# Designing a minibinder against a DUF523 protein

The target is a DUF523 domain-containing protein from Peptostreptococcaceae.

Target sequence: MRKPKIVVSECLYGTKCRYDGQGYNDKVIQSLKDYVDIQTVCPELAIGLSIPREPIRIEMNKENEEYRLIDYNSKNDYTNQMTEFSEEFINGLDDIDGFILKSRSPTCGLKDAKVYYCGNKCSIRSNENGFFSQKIIDKYDYLPIENEGRLKNYNIRDNFFTRIFFIPELYN

Starting binder: MDRAEELAKLLKDAGDPKEFFRRAKEIIKELKESGELTEEEYERLDEIIDEAAEFVAEIRREFREEEEEER

Modelled complex:
Amino acid sequence: MRKPKIVVSECLYGTKCRYDGQGYNDKVIQSLKDYVDIQTVCPELAIGLSIPREPIRIEMNKENEEYRLIDYNSKNDYTNQMTEFSEEFINGLDDIDGFILKSRSPTCGLKDAKVYYCGNKCSIRSNENGFFSQKIIDKYDYLPIENEGRLKNYNIRDNFFTRIFFIPELYN
Amino acid sequence: MDRAEELAKLLKDAGDPKEFFRRAKEIIKELKESGELTEEEYERLDEIIDEAAEFVAEIRREFREEEEEER
């Protein structure tokens, strides 16, 4: 009888791995750990970014609408490293039943990441997926994928829980 | 296998747990009536849905009790 296994953004699991050195001890996730197996990931640390670090963001090229993952201050481009890591991480996953990813992150956001033009301080979009989370969605859109903010809503949380406990039973 | 993913997709936006499992039951009944499930497959899925519903109800109760105790 296998517990559901979920992937959780590492900063939501108490680790101080955000760009500013912060971490969150999310109550829903703390309660969930008794009922599921949790695997954590911090894509930004995985590609070698430091703590603390300057925040990265999604920038769009006006001419071709290509998205890049950019450190605004240094202008370093992390798009290729993040894409490569995301693909490797996904290829290494086994028996995953769901995901809880950090809201509004240019890496882990779910329809809530901001996009900027190069050099602009104001976003031009605020409804995109992060680079890591887009790869997760591309492969696992049949699985429950949520963020910590939405899980504060009891109805959304109940649906998420129901799905992570139902789906593994279909594979017995 | 495709059927498991298909069912998971169809239930993606179901409401509370009661609605979720009611819709799951409706879907497998429709699939049996259309000939897409054998009677044996239908009965197995029907049992799985009942077992999952009991398990989810138990987990929800325990989770709510933990939240109340943290006050």
């Amino acid at each position: 009888m296998r517990k559901p296994k979920i992937v959780v953004s590492e900063c939501l699991y108490g680790t101080k791995c955000r760009y500013d050195g912060q971490g969150y001890n999310d109550k829903v996730i703390q309660s969930l750990k008794d009922y599921v197996d949790i695997q954590t990931v911090c894509p930004e640390l995985a590609i070698g970014l430091s703590i603390p670090r300057e925040p990265i963001r999604i920038e769009m090229n006006k001419e071709n609408e290509e998205y890049r993952l950019i450190d605004y201050n240094s202008k370093n481009d992390y798009t290729n490293q993040m894409t490569e890591f995301s693909e490797e991480f996904i290829n290494g996953l086994d028996d995953i039943d769901g995901f809880i990813l950090k809201s509004r992150s240019p890496t882990c956001g779910l329809k809530d990441a901001k996009v900027y033009y190069c050099g602009n301080k104001c976003s031009i979009r605020s409804n995109e997926n992060g680079f890591f989370s887009q790869k997760i969605i591309d492969k696992y859109d049949y699985l429950p994928i949520e963020n910590e903010g939405r899980l504060k809503n009891y109805n959304i949380r109940d649906n998420f829980f129901t799905r992570i406990f139902f789906i593994p039973e279909l594979y017995n | 296998m495709d059927r498991a993913e298909e069912l998971a997709k169809l239930l993606k936006d179901a409401g509370d747990p009661k609605e979720f499992f009611r819709r799951a039951k409706e879907i497998i009944k429709e699939l049996k009536e259309s000939g897409e499930l054998t009677e044996e497959e239908y009965e197995r899925l029907d049992e799985i849905i009942d077992e999952a519903a009991e398990f989810v109800a138990e987990i929800r109760r325990e989770f709510r009790e933990e939240e109340e105790e943290e006050r």

Every structure and binding effect described here is computed, not measured.

## The third helix and its neighbours

Q: The binder's E67, late in helix 3, forms a salt bridge with the target's R157. Could E67→F cost the binder some predicted grip?

A: No, the modelled grip tightens, and this design becomes the running best. F67 only grazes R157, but the binder's F63 gains the target's Y35, while E66 and R71 hydrogen-bond to the target's S31 and Y154. The benefit may come from how these neighbours settle.

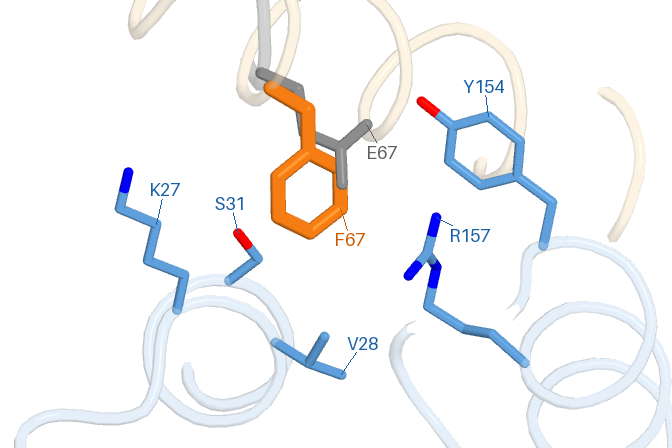
E67→F near the target's K27, V28, Y154 and R157, with the old side chain gray, the new one orange and target residues blue. The close-ups each come from a single predicted structure, whose polar contacts are dashed; the discussion ignores those that don't recur across predictions.

Q: L7, in binder helix 1, rests on the target's F166 and L170, while E70 now has no stable partner. Does the L7→A, E70→W variant retain less predicted affinity than the running best?

A: Yes, far less, and no reliable pose emerges. Shrinking the leucine may strip away hydrophobic contact, but the bulky tryptophan could also be responsible.

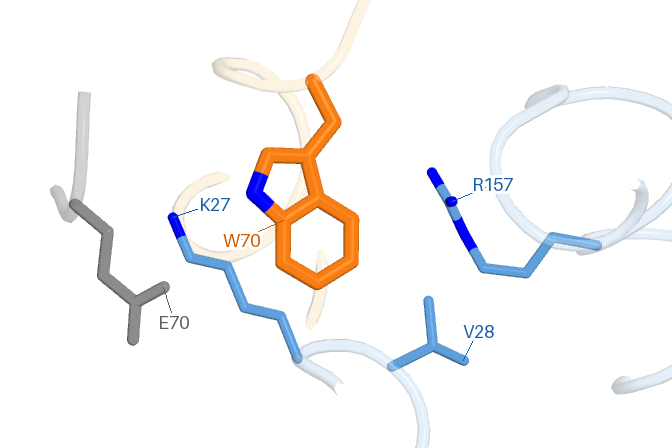
E70→W, laid onto the earlier pose, near the target's K27, V28 and R157.

Q: The binder's F21, in helix 2, touches the target's T162, and I48 touches E169. I59 and F63 share the patch around the target's Y35 and F161. What happens to predicted binding with F21→R, I48→S, I59→T and F63→M?

A: It goes down. S48 gains a hydrogen bond to E169, but R21 loses contact, T59 merely brushes Y35, and M63 gives up L32 and Y35. One polar bond probably cannot replace so much nonpolar packing.

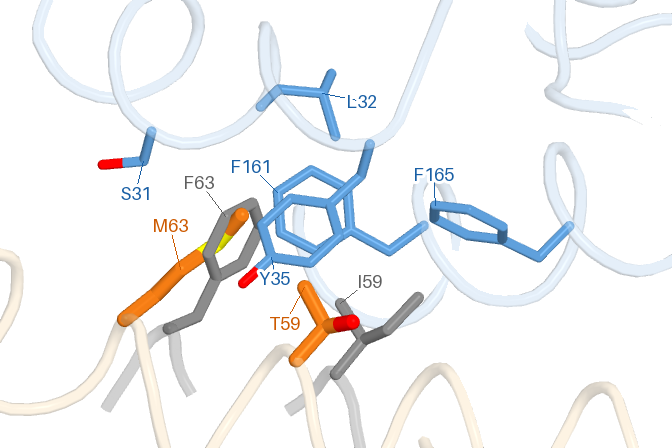
F63→M and I59→T beside the target's L32, Y35, F161 and F165.

Q: In binder helix 3, E51 has no regular partner and R60 pairs with the target's D158. Could E51→R and R60→I loosen the modelled grip?

A: No, it tightens, and both mutations are kept. R51 forms a salt bridge with the target's E169, I60 lies against D158 and F161, and the binder's R64 takes over the pairing with D158. Together they seem to improve both charge matching and packing.

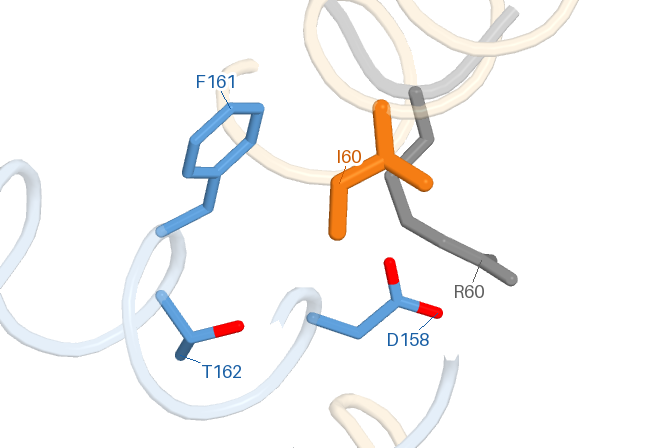
R60→I beside the target's D158, F161 and T162.

Q: The binder's F20, in helix 2, covers the target's T162, R163 and F166. I60 meets D158 and F161, F63 meets V28, S31, R157 and F161, and E70 skims K27 and S31. Does the F20→Q, I60→H, F63→I, E70→D variant retain less predicted affinity?

A: Yes, far less, with no dependable pose. Losing aromatic rings and adding polarity at packed positions is a plausible cause, though no single mutation can be blamed.

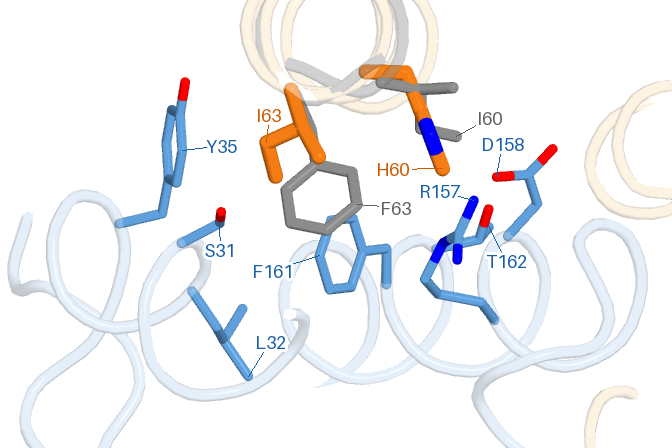
F63→I and I60→H, laid onto the earlier pose, near the target's S31, R157, D158 and F161.

## The first helix and the loop after it

Q: The binder's E5 lies on the target's Y142, loop residue A14 grazes N159, and R44, in helix 3, grazes L170 and N172. What happens to predicted binding with E5→K, A14→K and R44→F?

A: It falls. K5 still meets Y142, the backbone of K14 hydrogen-bonds to N159, and F44 rests on N172. These contacts do not explain the loss.

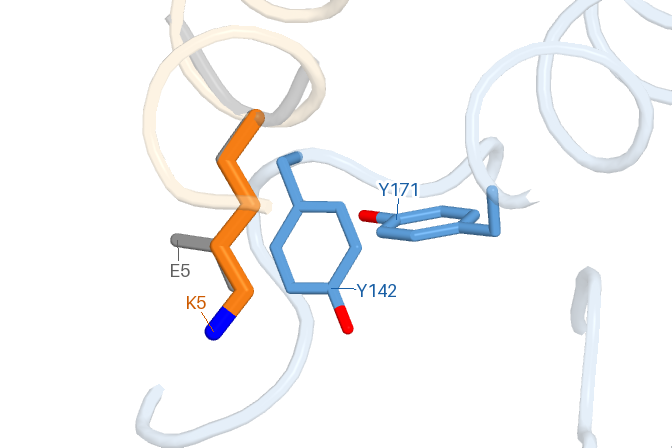
E5→K beside the target's Y142 and Y171.

Q: The binder's L7 still rests on the target's F166 and L170. Could L7→I alone cost some predicted grip?

A: No, the modelled grip tightens, and I7 is carried forward. It keeps L170 but leaves F166, so added contact is not the reason. Isoleucine's different branching may simply fit this nonpolar spot better.

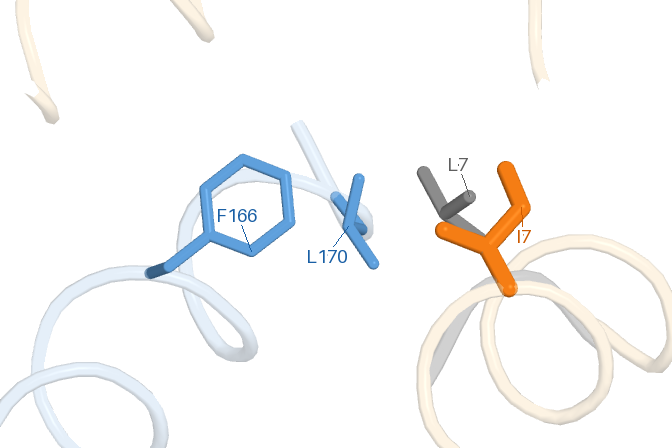
L7→I beside the target's F166 and L170.

Q: The binder's E5 touches the target's Y142, and F20 spans T162, R163 and F166. Does the E5→L, F20→L variant retain less predicted affinity?

A: Yes, it retains less. L5 keeps Y142, but L20 misses T162. The binder's loop gains backbone hydrogen bonds to R163, while its L11 leaves F166. Leucine may be too small to replace the ring, although the change at position 5 could contribute.

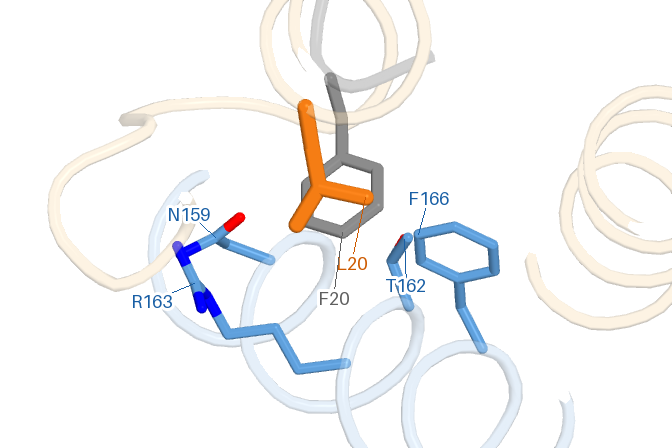
F20→L near the target's T162, R163 and F166.

Q: D13, in the binder's loop, lightly touches the target's N159. What happens to predicted binding with D13→P?

A: It goes down. P13 makes no lasting contact, and contacts shift around the binder's distant F63 and F67. Proline restricts the backbone and lacks an amide hydrogen, which may disturb the loop's shape.

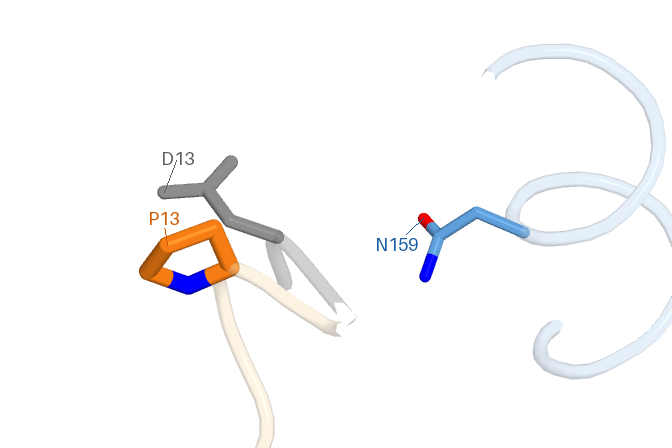
D13→P near the target's N159.

## The face around F165 and E169

Q: The backbone of the binder's A14 hydrogen-bonds to the target's N159. In helix 3, A52 touches F166 and I59 touches Y35 and F165. Could A14→K, A52→V and I59→L weaken the modelled grip?

A: No, it tightens, giving a new running best. K14 keeps the backbone bond, V52 extends to F165 and E169, and L59 adds F161. Fuller packing on this aromatic face is the likely reason, especially as A14→K also appeared in a losing design.

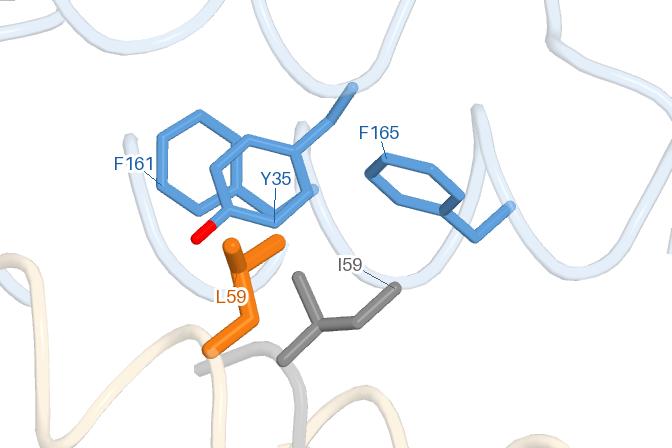
I59→L among the target's Y35, F161 and F165.

Q: The binder's I7 touches the target's L170, R51 pairs with E169, F55 lies on M1 and F165, and F67 lies on K27 and V28. Does the I7→W, R51→W, F55→T, F67→W variant retain less predicted affinity?

A: Yes, far less. W7 adds F166, but W51 trades the salt bridge for contact with M1, T55 keeps only F165, and W67 just brushes Y154. The lost charge pair and reduced packing at 55 may both matter.

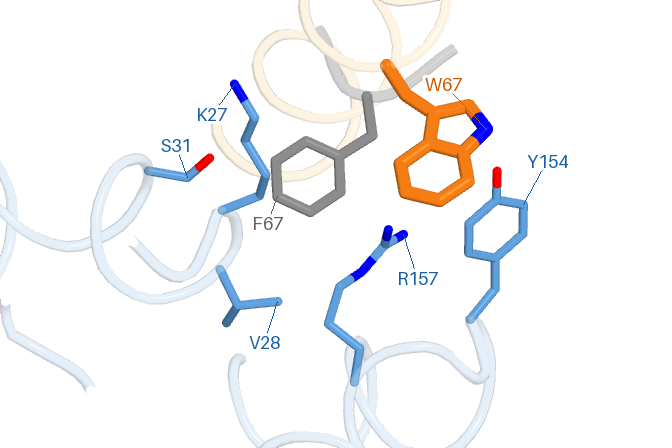
F67→W near the target's K27, V28, Y154 and R157.

Q: The binder's I7 meets the target's L170, loop residue G15 skims N159, R44 hydrogen-bonds to the backbone of N172, and R51 pairs with E169. What happens to predicted binding with I7→E, G15→D, R44→M and R51→M?

A: It drops sharply. E7 puts a charge against nonpolar L170, D15 only grazes N155 and N159, M44 loses contact, and M51 turns to M1. Both designs that remove R51 fare badly, suggesting its salt bridge matters, but both also alter I7.

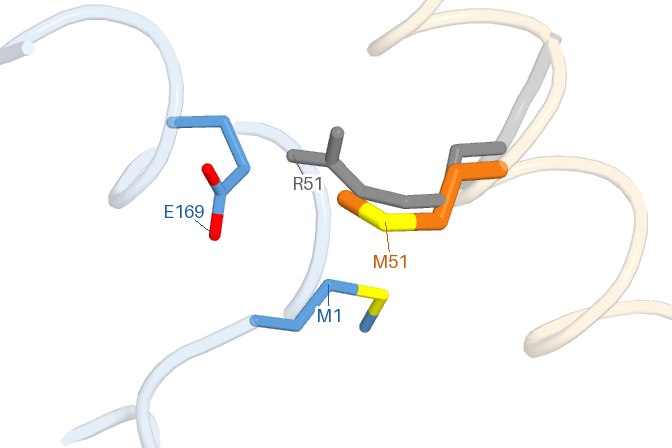
R51→M near the target's M1 and E169.

## The edges of the interface

Q: The binder's A4 rests on the target's L170 and Y171, and L11 on F166, while E6 and the terminal R71 lack stable partners. Could A4→K, E6→L, L11→A and R71→Q cost some predicted grip?

A: No, the modelled grip tightens, and all are kept. K4 meets Y142, L6 brushes L170, and Q71 hydrogen-bonds to Y154. A11 touches F166 and I167, and its backbone bonds to R163. The binder's I7 moves to Y142 and its R3 pairs with the target's D97, suggesting that helix 1 reseats, perhaps helped by the smaller residue at 11.

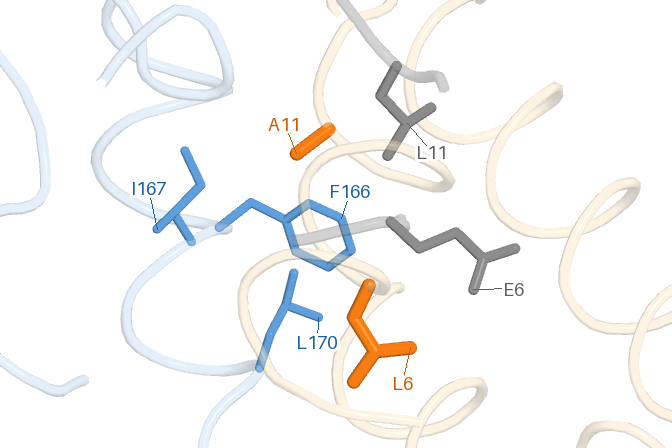
L11→A and E6→L near the target's F166, I167 and L170.

Q: In binder helix 3, L45 grazes the target's L170 and R64 pairs with D158. Does the L45→N, R64→K variant retain less predicted affinity?

A: Yes, it retains less. N45 loses contact, and K64 only skims Y154 and R157. The binder's R3 also loses D97, and its A11 loses R163 and F166. Lysine may lack the reach for D158, while asparagine may unsettle the binder's own packing.

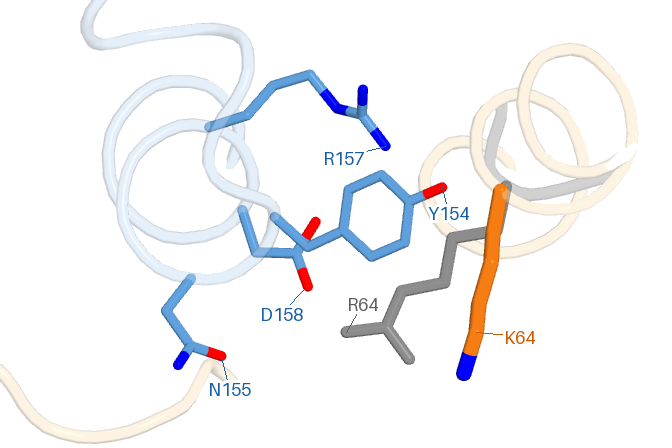
R64→K near the target's Y154, R157 and D158.

Q: The binder's A11 contacts the target's R163, F166 and I167, K14 brushes N159, and F67 lies on K27, V28 and R157. What happens to predicted binding with A11→T, K14→G and F67→G?

A: It stays about the same, so the running best stands. T11 keeps F166, G14 still brushes N159, and G67 grazes Y154 as the binder's F63 picks up R157. The ring at 67 seems dispensable here, so the earlier gain may owe more to removing glutamate.

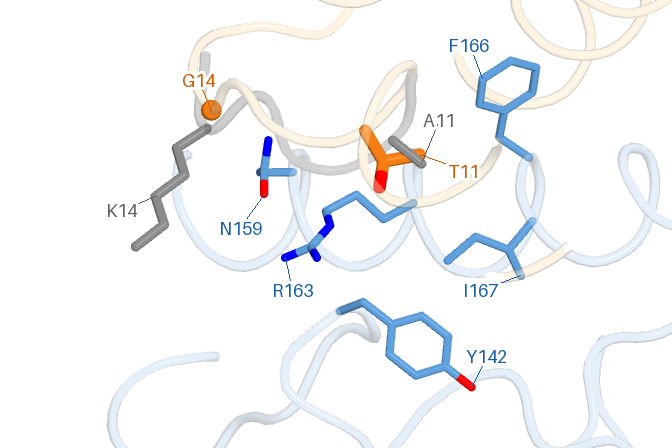
A11→T and K14→G near the target's N159, R163, F166 and I167.

## What this target wants

The overall best is the design that introduces A4→K, E6→L, L11→A and R71→Q. It also carries L7→I, A14→K, E51→R, A52→V, I59→L, R60→I and E67→F. Its modelled interface is confident, and it is predicted to bind far better than the start.

Final binder: MDRKELIAKLAKDKGDPKEFFRRAKEIIKELKESGELTEEEYERLDEIIDRVAEFVAELIREFREEFEEEQ

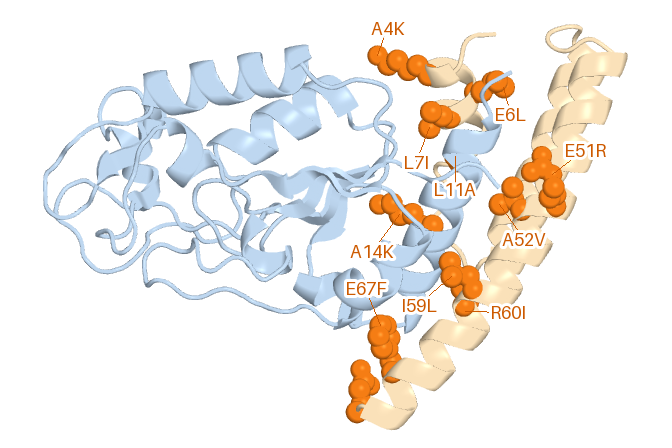
The whole final complex, with the target pale blue, the binder pale orange and side chains that differ from the start as orange spheres.

The predictions favor a hydrophobic centre over the target's Y35, F161, T162, F165 and F166. The binder supplies phenylalanines at 20, 21, 55 and 63 and aliphatic side chains at 48, 49, 52, 56, 59 and 60. At position 7, isoleucine does better than leucine, and a small residue at 11 appears to suit the approach to R163.

Around that centre, they favor binder arginines at 3, 51 and 64, facing the target's D97, E169 and D158. Position 67 does better with phenylalanine than glutamate, yet seems to tolerate glycine.

The predictions disfavor proline at 13, smaller or polar replacements for the central phenylalanines, alanine, tryptophan or glutamate at 7, and removal of the arginines at 51 and 64. Except for the proline, these warnings come from combined mutations, so each residue's share remains uncertain.